Designing a nanobody against Prevotella TonB

Our target is the energy transducer TonB from Prevotella, possibly a single domain of it: MEEKASFPGGSDACLKYIADNLRYPDNCINGVLTGLVIVSFTVNEDGNLSDIKVERTLDHMLDEEVIRVVKSMPKWKPAKLNGKAVKSKYTIPVNFRVSELDK

Our starting nanobody, numbered sequentially along the chain, is: QVQLVESGGGLVQAGGSLRLSCAASGRTLGIIAAGWFRQAPGKEREFVAVVRWSDGRTDYAHSVKGRFTISRDNAKNTVYLQMNSLKPEDTAVYYCAVLNIDRDFNVTLYWGQGTQVTVSS

This is the structural model for those sequences.
């Protein structure tokens, strides 16, 4: 049975890690930047991350910040095939949005 | 989906103080930062203060440094703005803003509806 790679502690822990470590660029806090950044990486059998890259760019400073946060992550739990750890590709689409202002 | 409710605005004489509050509710697990902006009549919305949610690091617009203090209470998902030594030029609608990441990795800047602060001379 195949298991997908996961952040240690699960998806909520991953979310919290990103929230705690993402340093928002000026464009985001000023509300001018919207769009999609797609980052990918390999989760190796030992849980180390490699081949970290932006598949879809939005803004140079933001793209670099997303890469920095991914590079800073602890070891992941690797994917498993029949109980054996295997390499896998993991992709995170990060969508930057501004809510409507209610007036 | 995050909802913001501001409170604490009002009319105050120059030199006085007010404390604004902004409570965030809904899916708030991933708050990255919270802050305050303001918009005076006929002017563009301007940055006032921001706090990083994880560690409480702050930054301020030059015009309010030393007079305003931003803080947050993680347990209550609430950000505060303590405004001291108020001046007539601080008169504006004050807006809360919250930057949040959700489980689908949407990073959304949410805005409150604003609270009026009026400083009379």
């Amino acid at each position: 049975m195949e298991e997908k790679a996961s952040f240690p502690g699960g998806s909520d822990a991953c979310l919290k890690y990103i929230a705690d470590n993402l340093r928002y660029p000026d464009n985001c806090i000023n509300g001018v930047l919207t769009g999609l950044v797609i980052v990918s990486f390999t989760v190796n059998e030992d849980g180390n991350l490699s081949d970290i890259k932006v598949e879809r760019t939005l803004d140079h400073m933001l793209d670099e910040e997303v890469i920095r946060v991914v590079k800073s992550m602890p070891k992941w739990k690797p994917a498993k095939l029949n109980g054996k750890a295997v390499k896998s590709k993991y992709t995170i689409p990060v969508n930057f949005r501004v809510s409507e202002l209610d007036k | 989906q995050v909802q913001l409710v501001e409170s604490g605005g009002g009319l105050v004489q120059a030199g006085g103080s007010l404390r604004l509050s902004c409570a965030a509710s809904g899916r708030t697990l991933g708050i990255i930062a919270a802050g305050w902006f303001r918009q005076a009549p006929g002017k563009e919305r301007e940055f006032v203060a921001v706090v990083r949610w994880s560690d409480g690091r702050t930054d301020y617009a030059h015009s309010v440094k030393g007079r305003f203090t931003i803080s947050r209470d993680n347990a209550k998902n609430t950000v505060y703005l303590q405004m001291n030594s108020l001046k007539p030029e601080d008169t504006a609608v004050y807006y809360c803003a919250v930057l949040n990441i959700d489980r689908d990795f949407n990073v959304t800047l949410y805005w409150g509806q604003g609270t009026q602060v009026t400083v009379s001379s």

All the structures and binding effects here are computed predictions, and none is an experimental measurement.

Design 1. We begin with I31L, in CDR1, which is predicted to be binding-neutral. Isoleucine and leucine both just graze the target's Ala19, so reshaping this side chain probably matters little. The starting sequence remains our best so far, which we'll call the incumbent.

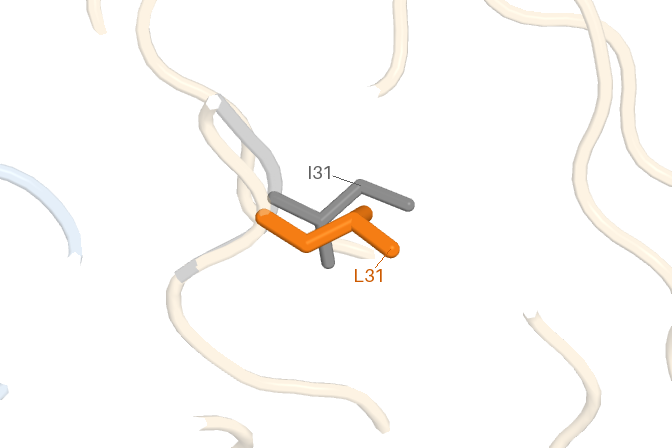
I31L, with no target residue near enough to draw; close-ups show old side chains in gray, new ones in orange and target residues in blue. Each close-up shows one of several predicted models, with close polar atoms joined by dashes; the text follows the consensus of the predictions, so the two can differ.

Design 2. Next come T108E and L109Q, in CDR3, which leave predicted affinity about where it is. Glu108 forms a salt bridge with the target's Arg97 but gives up Ser99. Gln109 still lies against the target's Val98, while losing leucine's contact with Ile29 and its backbone pairing with Arg97 and Ser99. The gains and losses may cancel, and we keep neither change.

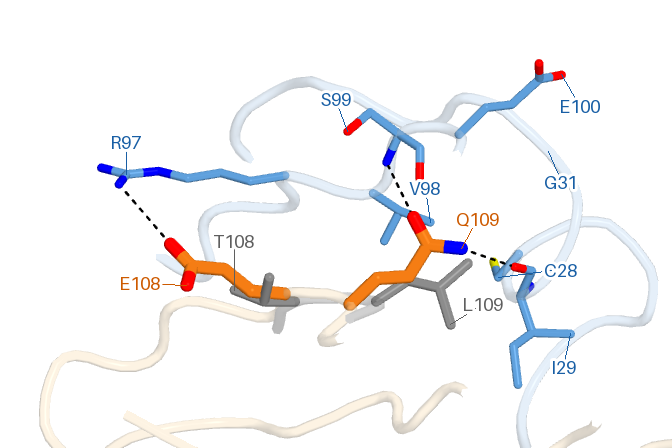
T108E and L109Q beside target Ile29, Arg97, Val98 and Ser99.

Design 3. With G30Y, R57S, L99T and R103E, the modelled bond with the target is stronger than in the incumbent. Glycine at CDR1 position 30 offers almost no surface, whereas tyrosine lays a ring against Leu15 and Lys16 on a target helix. In CDR3, Thr99 touches the target's Tyr24 as leucine did, and Glu103 gives up arginine's salt bridge to the target's Asp12. Position 57, in CDR2, has no steady contact either way. The tyrosine is a plausible contributor, but we can't divide the credit. All four changes enter the new incumbent.

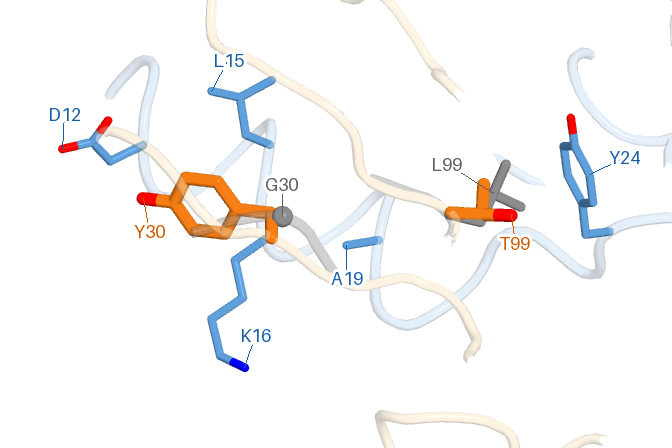
G30Y and L99T with target Leu15, Lys16, Ala19 and Tyr24.

Design 4. Now take R52Y, S54G, F105R and L109S, which together are predicted to hinder binding. In CDR2, Tyr52 and Gly54 both lose hydrogen bonds to the backbone of the target's Asp20. In CDR3, Arg105 keeps its backbone pairing but leaves the hydrophobic patch around the target's Leu15, Ile18 and Ile92, and Ser109 makes only glancing contacts. A new salt bridge from binder Asp55 to target Arg23 apparently can't compensate. The incumbent stays.

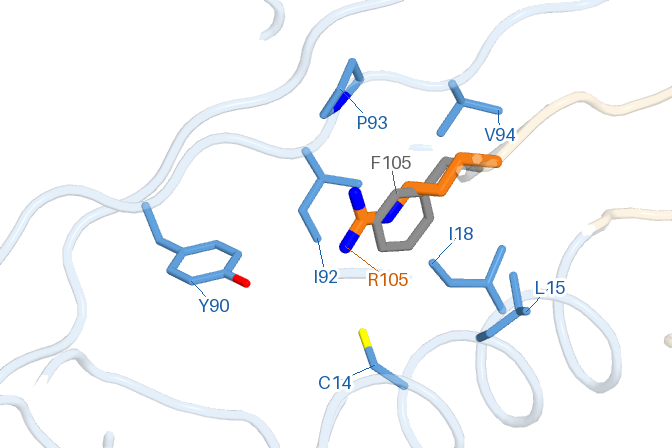
F105R near target Leu15, Ile18, Ile92 and Pro93.

Design 5. Consider S54I by itself: it sharply weakens predicted affinity. The binder's serine rests on the target's Asp20 and hydrogen-bonds to its backbone. Isoleucine still touches Asp20, but it has no hydroxyl, and that bond goes. A branched, greasy side chain seems a poor match for this polar spot, so we keep serine.

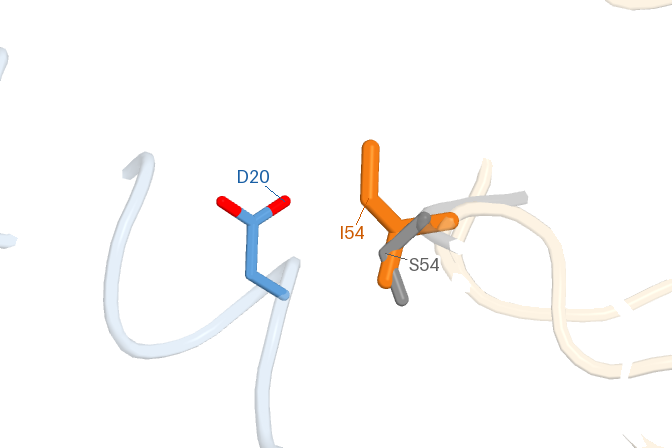
S54I next to target Asp20.

Design 6. In the V107A variant, the computed bond is stronger than in the incumbent. This CDR3 residue pairs, backbone to backbone, with Asn95 and Arg97 on a target strand. Alanine preserves that pairing and the contact with Phe96, but no longer reaches Tyr24. Instead, the binder's Ile32 meets the target's Tyr24, its Arg52 bonds to that tyrosine's backbone, and its Tyr30 reaches Ala19. Some contacts go, including binder Ser54's hydrogen bond. My reading is that a smaller side chain lets the neighbouring loops settle more favorably. This becomes the incumbent.

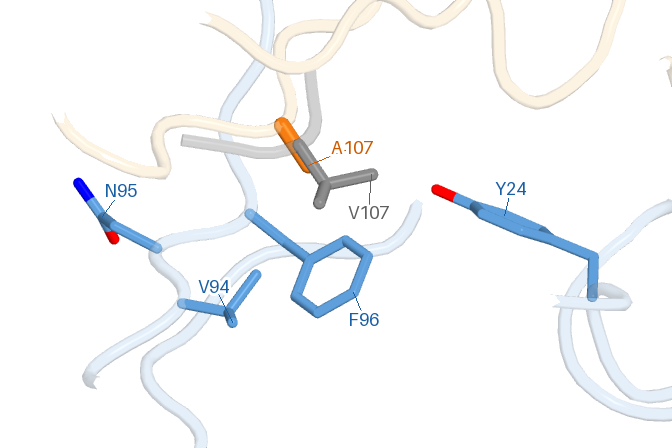
V107A among target Tyr24, Val94, Asn95 and Phe96.

Design 7. For this binder, I31L with A107V is expected to hinder binding. Position 31 still only brushes the target's Ala19. Valine adds a contact with the target's Leu22, but binder Ile32 loses Tyr24 and binder Tyr30 loses Ala19. Since I31L was neutral earlier, valine is the likely cause, and we keep neither.

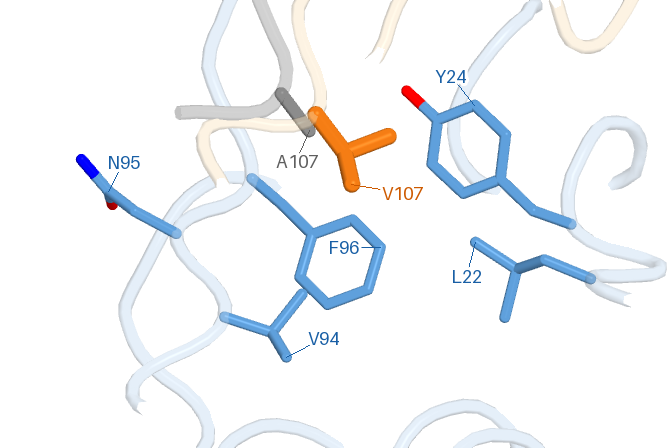
A107V with target Leu22, Tyr24 and Phe96.

Design 8. We return to S54I, now alongside Ala107, and again it greatly lowers predicted affinity. Here the binder's serine sits against the target's Asp20 and Asn21, and isoleucine retains only Asp20. Notice that this incumbent already lacks the hydrogen bond to Asp20, so that bond can't be the whole explanation. Size and polarity probably both matter. Serine stays.

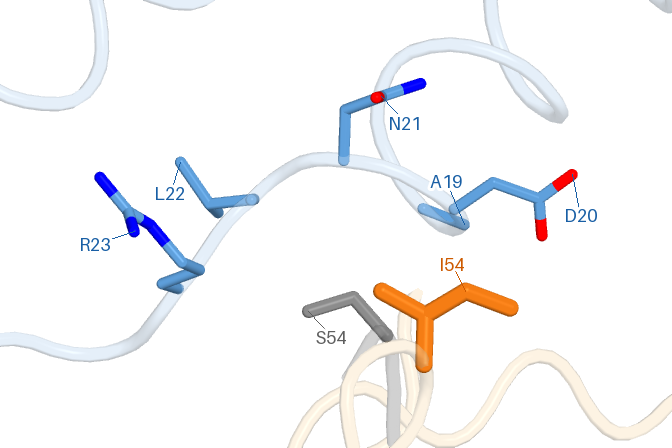
S54I beside target Asp20, Asn21 and Leu22.

Design 9. With Y30G, S57R, E103R and A107I, the modelled bond is much weaker than in the incumbent. Arg103 recovers the salt bridge to the target's Asp12, and Arg57 finds no steady partner. Gly30 surrenders the packing on the target's helix. Ile107 adds a contact with the target's Val94, while binder Arg52 loses its links to Tyr24 and Asp26. That fits a preference for a ring at 30 and little bulk at 107, without isolating either. Nothing carries forward.

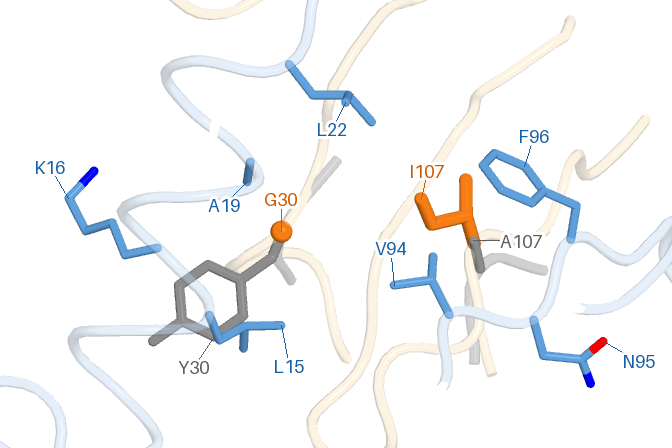
Y30G and A107I with target Leu15, Lys16, Ala19, Val94 and Phe96.

Design 10. The single change I101Y, in CDR3, is predicted to hinder binding severely. The binder's isoleucine rests on the target's Leu15; with tyrosine, we get no reliable arrangement of the complex. Perhaps the long, rigid ring can't fit beside that helix, but we have no new contacts to check. We keep isoleucine.

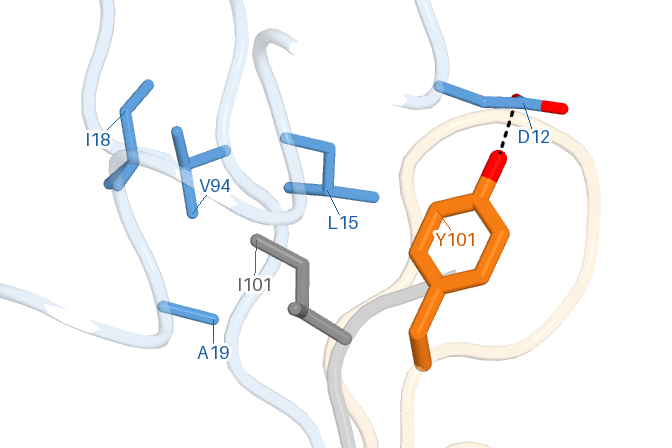
I101Y near target Leu15, Ile18 and Ala19.

Design 11. Now Y30K and T99S, which cut predicted affinity steeply. In the incumbent, Tyr30 covers the target's Leu15, Lys16 and Ala19, and Thr99 touches its Tyr24. The variant can't be placed with confidence. Lysine would put a positive charge near the target's Lys16, and serine removes a methyl group beside Tyr24, so either could be responsible. Both are dropped.

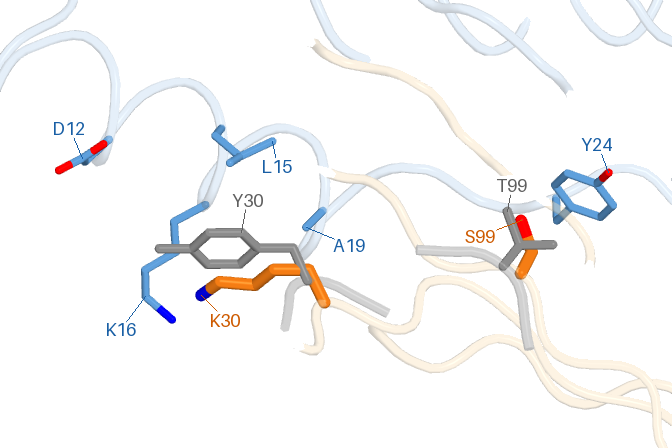
Y30K and T99S with target Leu15, Lys16, Ala19 and Tyr24.

Design 12. In the variant carrying S54Y, D102S, F105L and L109I, the computed bond is far weaker than in the incumbent. Its position on the target is uncertain, so we can only reason from the old contacts. Binder Asp102 is peripheral, while Phe105 and Leu109 cover hydrophobic target residues along the paired strand. Tyrosine at 54 is suspect, given how isoleucine fared there, but any of the four could contribute. The incumbent holds.

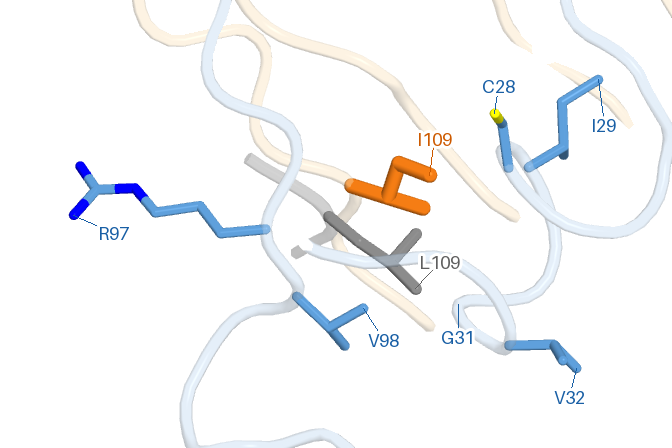
L109I near target Val32, Arg97 and Val98.

Design 13. Together, I101S, N106R, L109F and Y110K are predicted to hinder binding heavily. All lie in CDR3, where the original residues touch the target's Leu15, Asn95, Val98 and Ser99, respectively. No dependable structure emerges. Serine removes hydrophobic surface, phenylalanine adds bulk, and two positive charges arrive near the target's Arg97, though these remain only possible causes. We keep none.

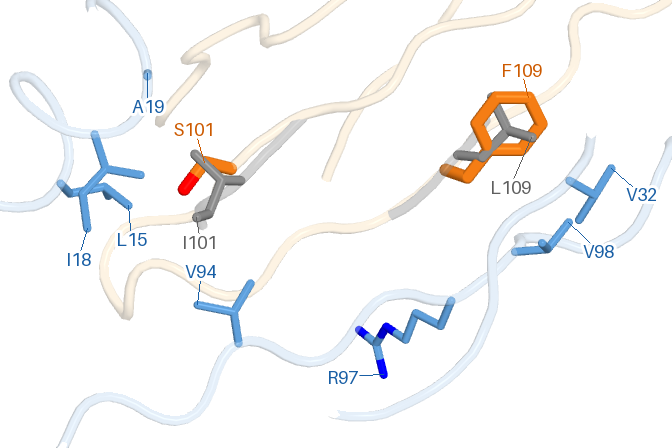
I101S and L109F, laid onto the earlier design's pose, with target Leu15, Val32 and Val98.

Design 14. Consider Y30G with L109Q: the pair lowers predicted affinity. Gly30 again loses the packing on the target's Leu15 and Lys16. Gln109 keeps the backbone pairing and the target's Val98, but loses Val32. Glutamine was tolerated in design 2, so I suspect the missing ring, although the two changes aren't separated here. The incumbent stands.

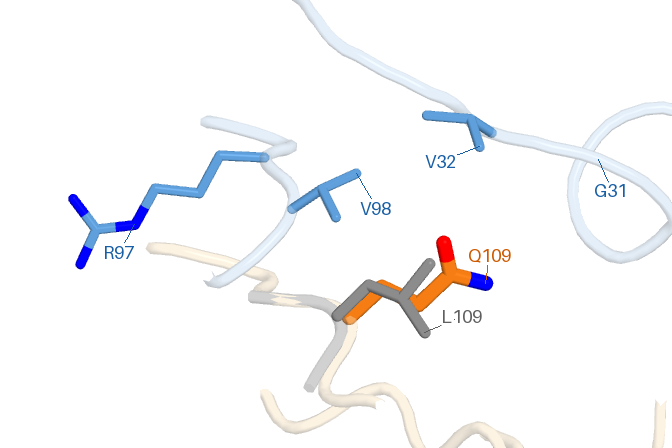
L109Q beside target Val32, Arg97 and Val98.

Design 15. With A107D, the modelled bond is much weaker than in the incumbent. Alanine sits against the target's Phe96, within the strand pairing, and with aspartate the complex has no trustworthy placement. Burying a charge among hydrophobic residues is costly, which is the likely trouble here. Alanine stays.

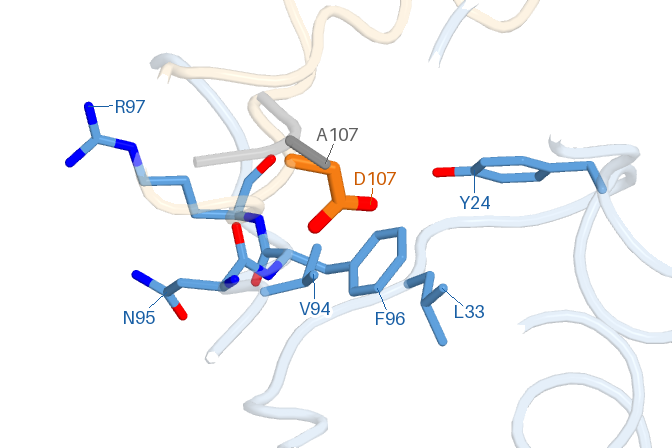
A107D, laid onto the earlier design's pose, among target Tyr24, Val94 and Phe96.

Design 16. For this binder, I32L with F105N is predicted to help binding. In CDR1, Leu32 keeps isoleucine's contacts with the target's Leu22 and Tyr24 and adds Ala19, perhaps because it branches farther from the backbone. In CDR3, Asn105 trades phenylalanine's packing on the target's Leu15, Ile18 and Ile92 for a hydrogen bond to the backbone of Pro93, still pairing with Asn95. This design alone can't tell us which change matters. Both join the incumbent.

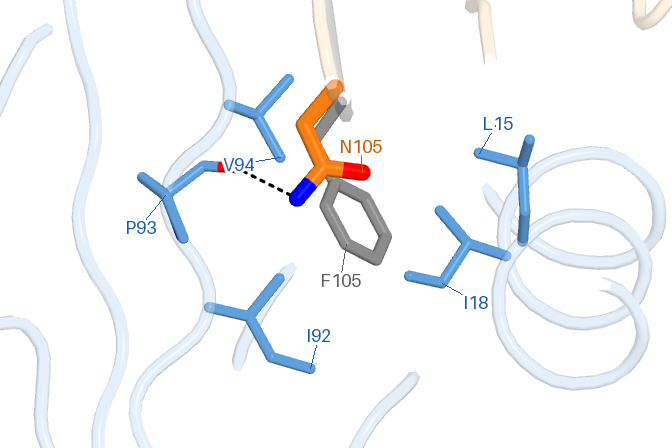
F105N with target Leu15, Ile18, Ile92 and Pro93.

Design 17. Next are Y30Q, R52Y, T108F and L109N, which greatly reduce predicted affinity. Look at what they replace. The binder's Arg52 forms a salt bridge with the target's Asp26 and bonds to the backbone of Tyr24; Thr108 hydrogen-bonds to Arg97; Tyr30 and Leu109 supply hydrophobic packing. Every site changes character, and the variant finds no convincing position, so we can't single out a cause. All four are dropped.

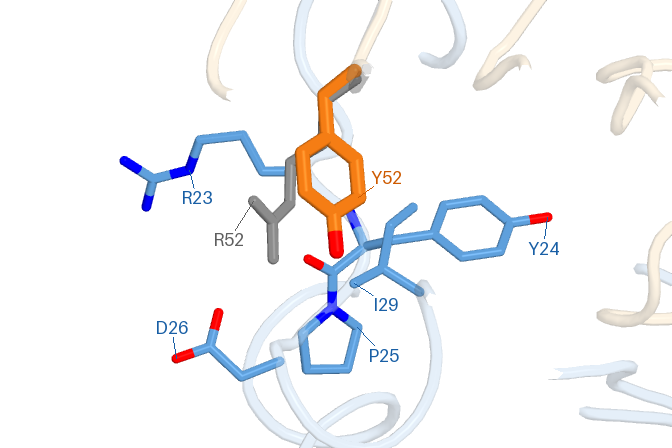
R52Y, laid onto the earlier design's pose, near target Arg23, Tyr24, Asp26 and Ile29.

Design 18. In the L32I and A107V variant, the computed bond is far weaker than in the incumbent. The binder shifts on the target. Val107 now touches the target's Tyr24, while Ile32 loses that contact and binder Arg52 loses its hydrogen bond there. As in design 7, valine seems to take room that the other loops use better. We keep leucine and alanine.

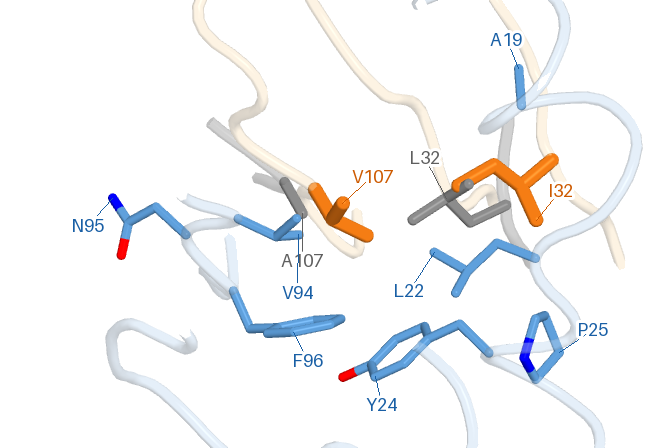
L32I and A107V around target Ala19, Leu22, Tyr24 and Phe96.

Design 19. The reversal N105F is predicted to be binding-neutral. Phenylalanine gives up the hydrogen bond to the target's Pro93 and regains the hydrophobic patch around Leu15, Ile18 and Ile92, apparently an even trade. Because Leu32 remains in place, this points to I32L as the source of the gain in design 16. The incumbent keeps Asn105.

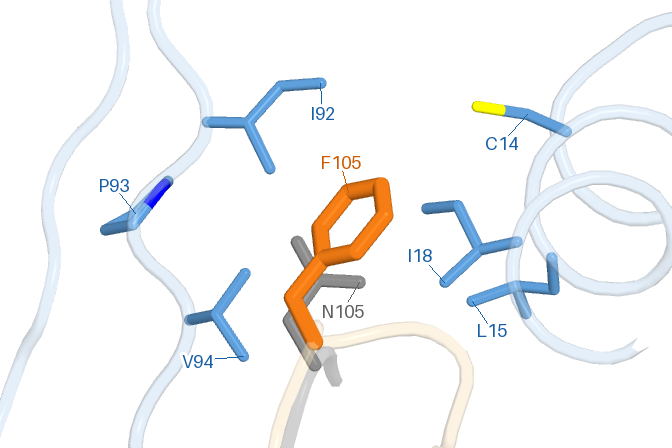
N105F with target Leu15, Ile18, Ile92, Pro93 and Val94.

So the best overall is design 16, predicted to bind far better than our starting point. It carries G30Y, I32L, R57S, L99T, R103E, F105N and V107A, and its modelled interface is a confident one.

Here is its sequence: QVQLVESGGGLVQAGGSLRLSCAASGRTLYILAAGWFRQAPGKEREFVAVVRWSDGSTDYAHSVKGRFTISRDNAKNTVYLQMNSLKPEDTAVYYCAVTNIDEDNNATLYWGQGTQVTVSS

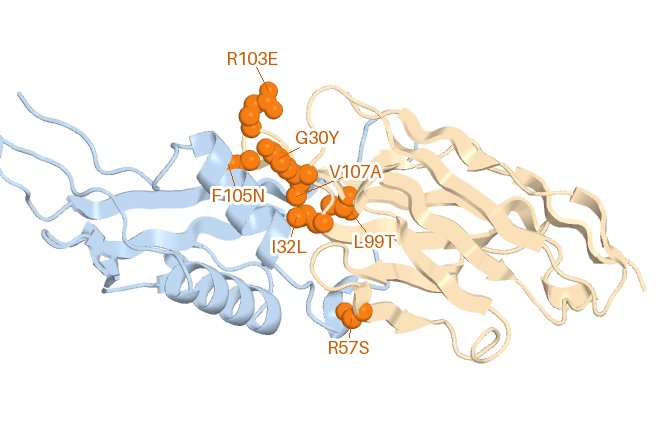
The whole final complex, target in pale blue and binder in pale orange, with side chains that differ from the start as orange spheres.

What, then, does this target want? The predictions favor a CDR3 whose backbone, at positions 105, 107 and 109, pairs with the target from Asn95 to Ser99. Position 107 should be small and uncharged: alanine beats valine, and the designs with isoleucine or aspartate fare much worse. Position 105 accepts either asparagine's hydrogen bond or phenylalanine's packing. Leucine at 109 covers the target's Val32 and Val98, though its necessity is never tested alone.

Against the target's helix and the loop after it, the predictions favor hydrophobic residues of the right shape: leucine at 32, isoleucine rather than tyrosine at 101 and, on evidence from combined changes only, tyrosine at 30. In CDR2, they favor small, polar serine at 54, and the modelled contacts support arginine at 52, facing the target's Asp26. What they warn against is bulk at 54, 101 or 107, a buried charge at 107, and assuming that a side chain with more contacts makes a better binder.